The target is a bacterial DUF2442 domain-containing protein.

Target sequence: MLHLIKQINRVEPFKLNVLFNTGETKTVDLNQKLIDWSRSENSKFKDLLNPDYFMTVKLNTDLETVYWDNGIDFCPDSLYDWGK

Starting minibinder sequence: GKRRLTARVVEVRDPKDNPEELDRIKEAALNIAKNLEVEEGEELPKVLISFVKALYEALKEAGIKHASISIEGNKITVVTESLNSITLEFSLQ

This is the structural model for those sequences.
């Protein structure tokens, strides 16, 4: 079953609280993943380590996941697996 | 008439030296493109949204861990949790 994000409930640096299509609400802590991934030469993940920028996250209603204007998104089913 | 979505690999980055993972993603993506039904009059941006949603499902069923599937123009980049990536370029015929 594919998990999809229906709503962003709350945002903190570097946490997302989101509602999934299952009716489940989960908090996803992205801090360590963003630190690990920002080491690449591609700096788009590094932009998300700026707390003010992280807070600008939006919901993509076509793909049913979160995204930022710099082009970063996350697979919603991965966010489900990472969340608590 | 139906239109056809065609795809080709244009970039691979494999810092973890895991070609099997990227080959599995490549095969899933090419299979989806081959089989995706595209209505006459549909434009590439909407078709790529449908493609990405199909790819989410295929990678989940295959047990492939991935972080991101991003659309930039006519290209899609899949980034794995280990930061390996593959970029495909698409066209409608």
């Amino acid at each position: 079953m594919l998990h999809l994000i229906k709503q962003i409930n709350r945002v903190e640096p570097f946490k997302l609280n989101v509602l999934f299509n299952t009716g489940e609400t989960k908090t996803v802590d992205l801090n360590q993943k963003l630190i690990d991934w920002s080491r690449s030469e591609n700096s788009k993940f590094k932009d998300l380590l700026n707390p003010d920028y992280f807070m600008t996250v939006k919901l993509n209603t076509d793909l049913e996941t979160v995204y930022w204007d710099n082009g970063i998104d996350f697979c919603p089913d991965s966010l489900y697996d990472w969340g608590k | 008439g139906k239109r056809r979505l065609t795809a080709r690999v244009v970039e691979v980055r494999d810092p973890k030296d895991n070609p099997e993972e990227l080959d599995r993603i490549k095969e899933a993506a090419l299979n989806i493109a081959k089989n995706l039904e595209v209505e006459e009059g549909e434009e590439l941006p909407k078709v790529l949204i449908s493609f990405v949603k199909a790819l989410y499902e295929a990678l989940k069923e295959a047990g492939i861990k991935h972080a991101s599937i991003s659309i930039e123009g006519n290209k899609i980049t899949v980034v794995t949790e280990s930061l390996n990536s593959i970029t495909l370029e698409f066209s409608l015929q």

All structures and effects on binding described here come from computational prediction, not from laboratory measurement.

What happens when the binder takes I to M at position 49 and Y to N at position 56? Both sit in its second helix, where I49 rests against the target's D62 and L63, and Y56 against the target's L2, C75 and P76. Predicted binding is greatly reduced, and no reliable complex emerges. Losing the large ring may be responsible, though the two effects cannot be separated.

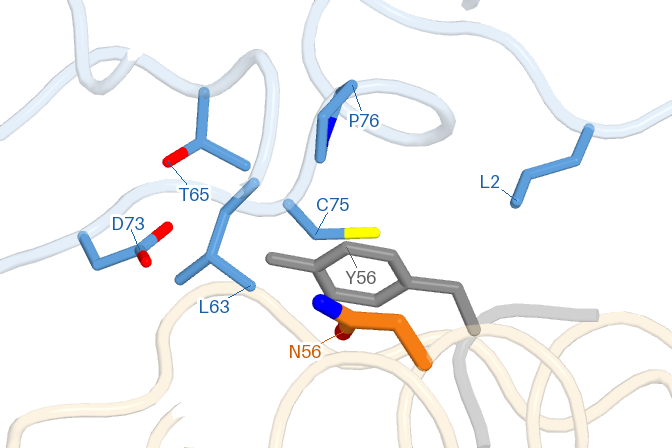
Y to N at position 56, with the old side chain gray, the new one orange, and target residues including L2, C75 and P76 blue. Each close-up shows one of several predicted models, with close polar atoms joined by dashes; the text counts only contacts that most of the models share.

Can Y to V at position 56, alone, serve the same target patch? This candidate comes out far behind the starting design in the prediction, again without a dependable placement. Valine is hydrophobic but short and a poor helix former, so nonpolar character alone seems insufficient.

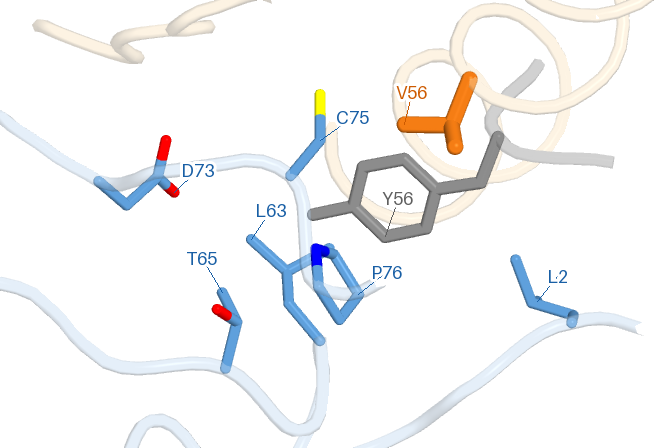
Y to V at position 56, beside target L2, C75 and P76.

How about Y to L at position 56, with L to G at position 83, a fourth-strand residue lying against the target's W37? Predicted binding is reduced. L56 reaches the target's L2 and C75 but not P76, G83 hardly meets W37, and binder K53 loses its salt bridge to target E64. Thinner packing at either site could explain the decline.

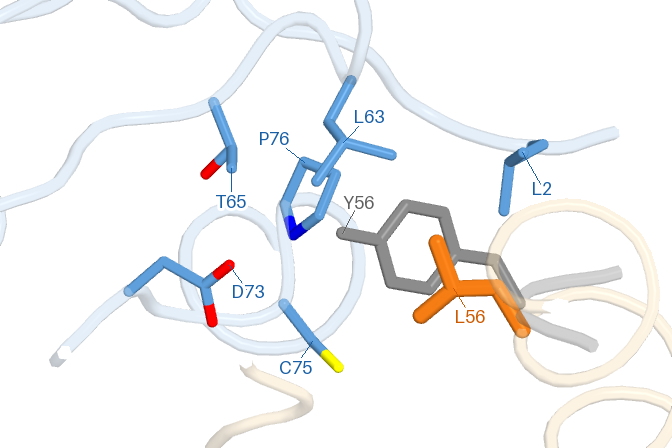
Y to L at position 56, near target L2, C75 and P76.

What follows from I to K at position 49 and K to Y at position 60? Along the helix, I49 touches target D62 and L63, while K60 hydrogen-bonds to the backbone of target M1 and pairs with the charge of target D77. The candidate is inferior by the score. K49 forms a salt bridge with D62 but leaves L63, and Y60 only leans on D77. The new charge pair apparently cannot repay these losses.

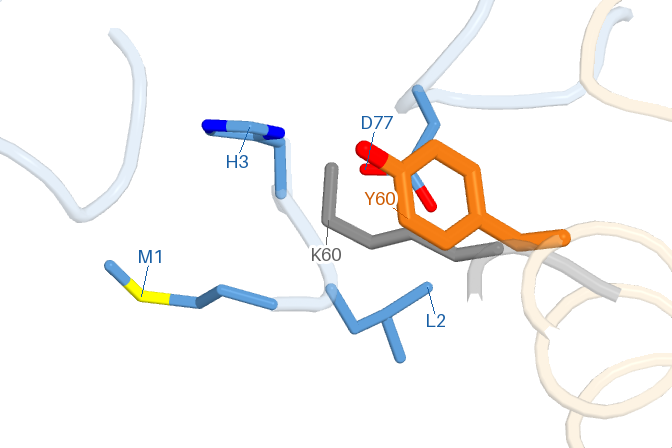
K to Y at position 60, with target M1, L2, H3 and D77.

What do E to S at position 72 and V to F at position 79 do in the binder's second and third strands? E72 makes a salt bridge with target K44, whereas V79 has no lasting contact. Predicted binding is improved, and this becomes the current lead. S72 gives up the bridge, but F79 settles against target W37 and F45, and binder H66, A67 and I69 gain hydrogen bonds. Aromatic packing plausibly helps, although neither substitution is tested alone.

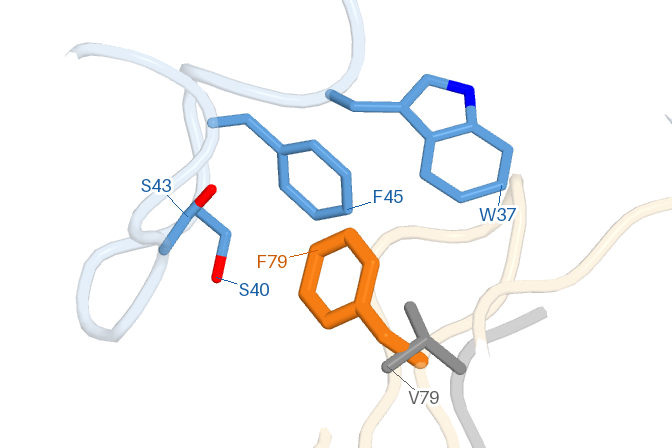
V to F at position 79, with target W37, S40, S43 and F45.

Does I to A at position 69 matter, given that this second-strand isoleucine touches target C75 and hydrogen-bonds through its backbone to target D73? Predicted binding is essentially unchanged, so the substitution is not kept. A69 only grazes D73, while binder H66 shifts onto C75 and binder A67 onto target W37, perhaps compensating.

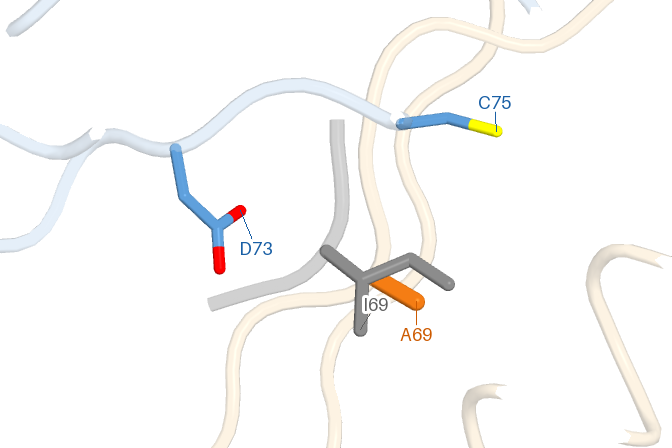
I to A at position 69, with target D73 and C75.

Suppose the helix takes K to R at position 53 and Y to A at position 56? K53 hydrogen-bonds to the backbone of target D62 and engages target L63 and E64; Y56 still covers target L2, C75 and P76. The candidate falls far behind in the prediction, with no trustworthy binding arrangement. Arginine preserves the charge, so the missing ring is the likelier cause, though that is unproven.

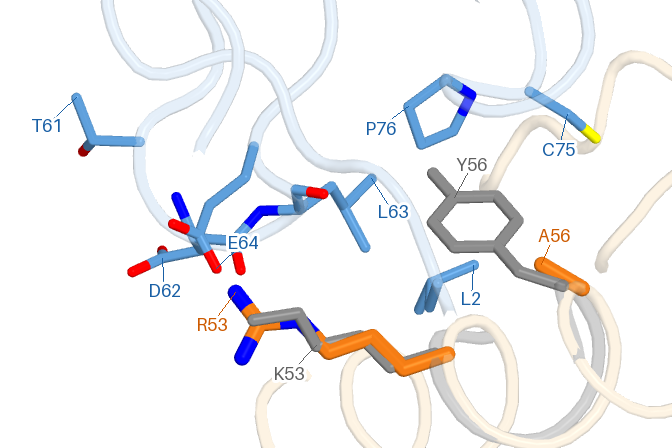
K to R at position 53 and Y to A at position 56, overlaid on the earlier design's pose, with target L2, L63, E64 and C75.

With the tyrosine left in place, how do I to L at position 49 and K to S at position 53 fare? The original pair covers the target stretch from D62 to E64. Predicted binding is sharply reduced. L49 retains only target L63, and S53 scarcely reaches it. Serine lacks lysine's length and charge, so the lost hydrogen bond and salt bridge probably contribute.

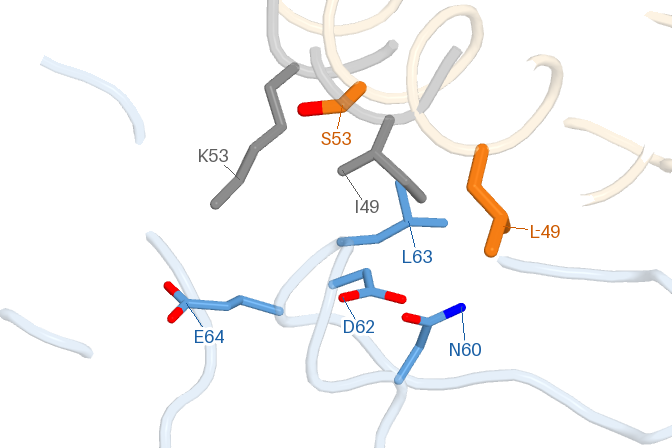
I to L at position 49 and K to S at position 53, with target D62, L63 and E64.

What about Y to R at position 56 with E to I at position 57? Y56 occupies its usual patch, and E57 just brushes target L2. The prediction is about level, and the current lead stays. R56 lies against target P76 and hydrogen-bonds to the backbone of target L63, while I57 covers L2. The two may be sharing the tyrosine's job.

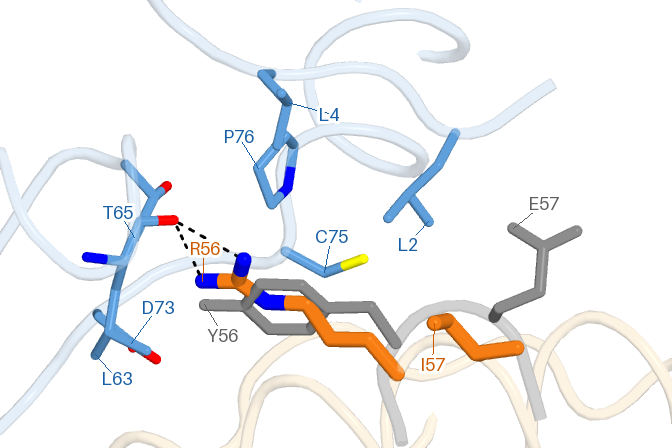
Y to R at position 56 and E to I at position 57, with target L2, L63 and P76.

How does the binder respond to H to V at position 66 and F to E at position 79? Loop residue H66 touches target S78 and hydrogen-bonds to target D81 and W82; F79 meets target W37 and F45. This candidate comes out ahead in the prediction and becomes the current lead. V66 bonds to S78 through its backbone, and E79 still touches F45. Binder A67 and E81 now engage W37, and binder S70 bonds to target D73, suggesting that the neighboring strand and loops seat better.

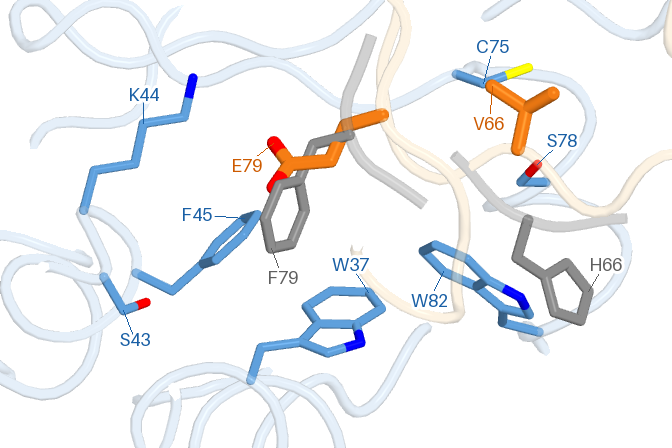
H to V at position 66 and F to E at position 79, with target W37, F45, S78 and W82.

What comes of Y to F at position 56 together with E to I at position 81? Y56 contacts target L2, C75 and P76, while loop residue E81 hydrogen-bonds to target W82 and, by its backbone, target W37. The result is far inferior by the score. F56 keeps the same packing partners, and I81 holds W37 but loses W82. That loss may matter, although a role for the tyrosine hydroxyl cannot be excluded.

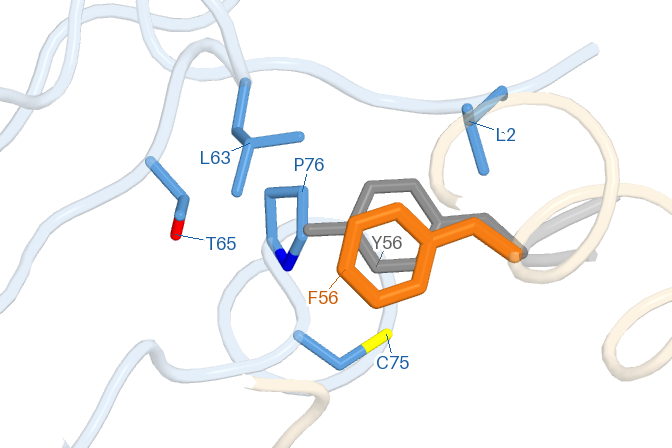
Y to F at position 56, with target L2, C75 and P76.

How does the second strand take A to L at position 67 and S to I at position 70? A67 touches target W37 and pairs backbone to backbone with target C75; S70 hydrogen-bonds to target D73. Predicted binding is reduced. L67 adds contacts with target F45, F74 and W82, but I70 loses the hydrogen bond, and binder E81 loses its own to W37. Extra hydrophobic contact apparently fails to replace these polar links.

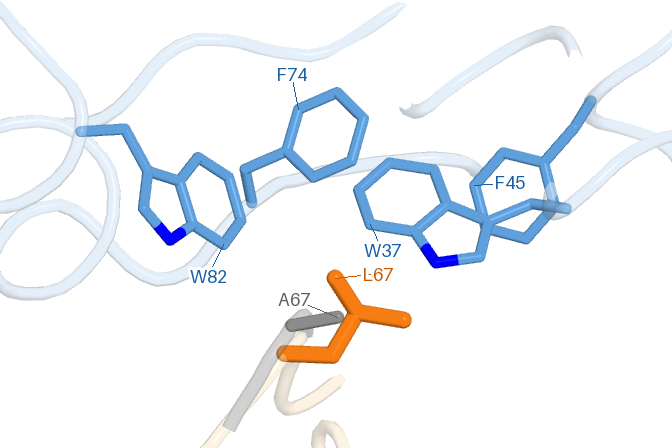
A to L at position 67, with target W37, F45, F74 and W82.

What if V to H at position 66 alone restores histidine, where valine's backbone bonds to target S78? The candidate lands far behind in the prediction. H66 regains its hydrogen bonds to target D81 and W82, yet binder A67 and E81 lose contacts with target W37, and binder S70 its bond to target D73. This isolates valine's value in the current lead, and suggests that histidine's bonds come at its neighbors' expense.

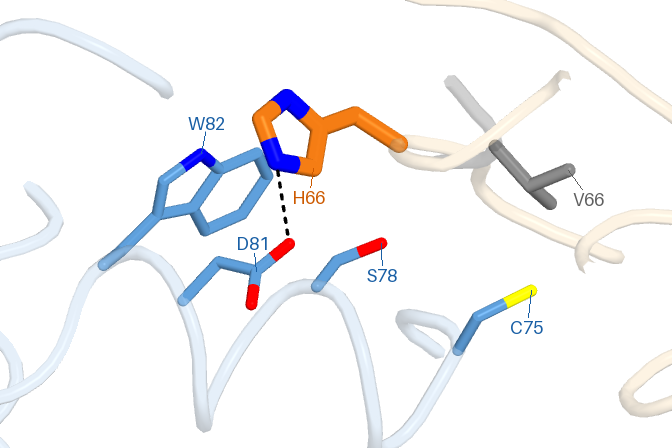
V to H at position 66, with target C75, S78, D81 and W82.

What does I to A at position 69 do in the current lead, where isoleucine only skims target D73? Predicted binding is improved, and the substitution is carried forward. A69 is just as marginal a contact, but binder K65 gains a salt bridge with target D81 and binder V66 meets target C75, while binder E79 leaves target F45. Alanine's own contacts do not explain the gain, which may be indirect.

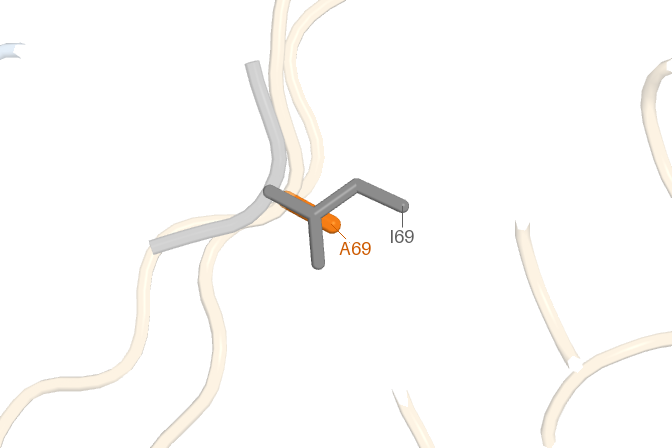
I to A at position 69, with no target residue near enough to draw.

Where do I to K at position 49 and V to H at position 66 take this design? I49 rests on target D62 and L63, and V66 engages target C75 and S78. Predicted binding is greatly reduced. Both new residues make only glancing contact, and binder S70 and E81 again lose hydrogen bonds. Each substitution has appeared in an earlier setback, so both may contribute.

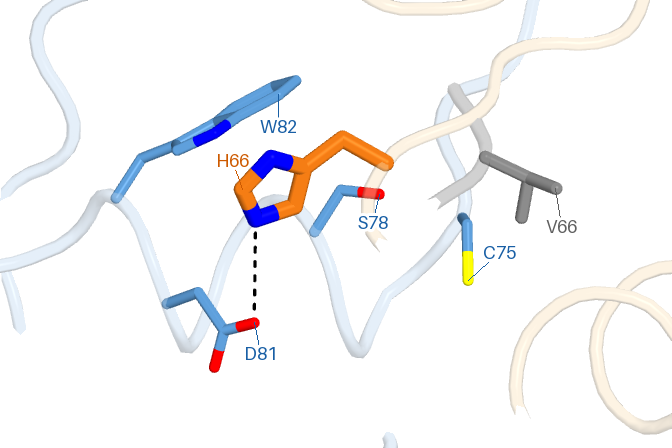
V to H at position 66, near target C75, S78, D81 and W82.

And what of K to N at position 53 with Y to V at position 56? K53 holds target D62, L63 and E64, and Y56 spans target L2, C75 and P76. This candidate is far inferior by the score and cannot be placed with confidence. Shortening both side chains probably removes much of the helix's grip.

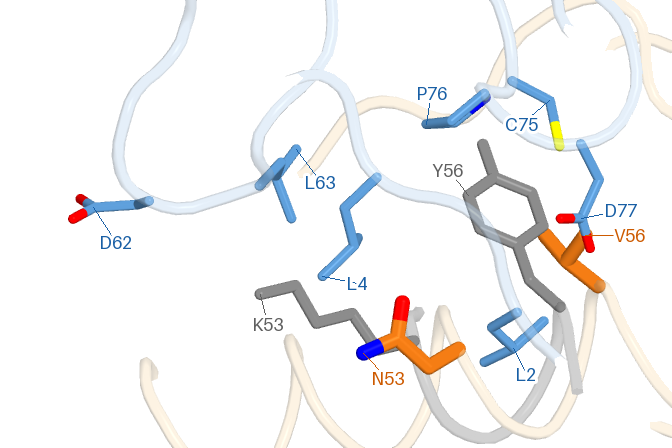
K to N at position 53 and Y to V at position 56, with target L2, D62, L63 and P76.

The best design overall carries H to V at position 66, I to A at position 69, E to S at position 72 and V to E at position 79. It comes out far ahead of the start in the prediction, with a confidently modelled interface.

Final sequence: GKRRLTARVVEVRDPKDNPEELDRIKEAALNIAKNLEVEEGEELPKVLISFVKALYEALKEAGIKVASASISGNKITVETESLNSITLEFSLQ

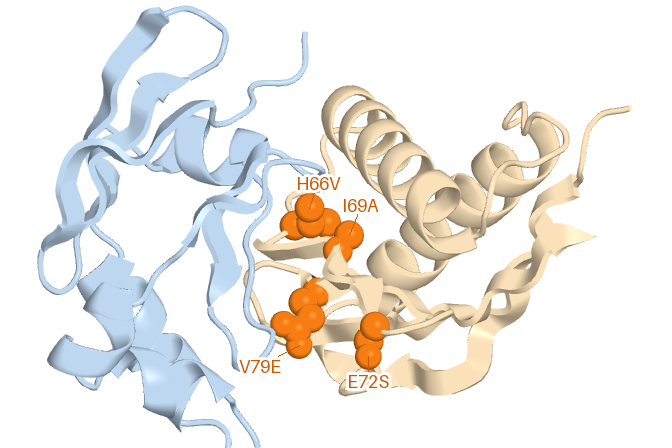
The whole final complex, with the target pale blue, the binder pale orange, and side chains that differ from the start as orange spheres.

On the binder's helix, the predictions favor isoleucine at 49 against target L63, lysines at 53 and 60 paired with target E64 and D77, and tyrosine at 56 across target L2, C75 and P76. Arginine at 56 is tolerated alongside isoleucine at 57.

In the strands and loops, they favor lysine at 65 facing target D81, valine at 66 and alanine at 67 beside target C75, serine at 70 bonding to target D73, glutamate at 81 bonding to target W82, and leucine at 83 against target W37 and F45. Alanine at 69 helps only once V66 and E79 are present, and the separate worth of S72 and E79 is unknown.

The predictions most clearly disfavor short side chains at 56 and histidine in place of V66. Paired substitutions also caution against shortening K53, placing lysine at 49, and trading the polar residues at 60, 70 or 81 for more hydrophobic ones.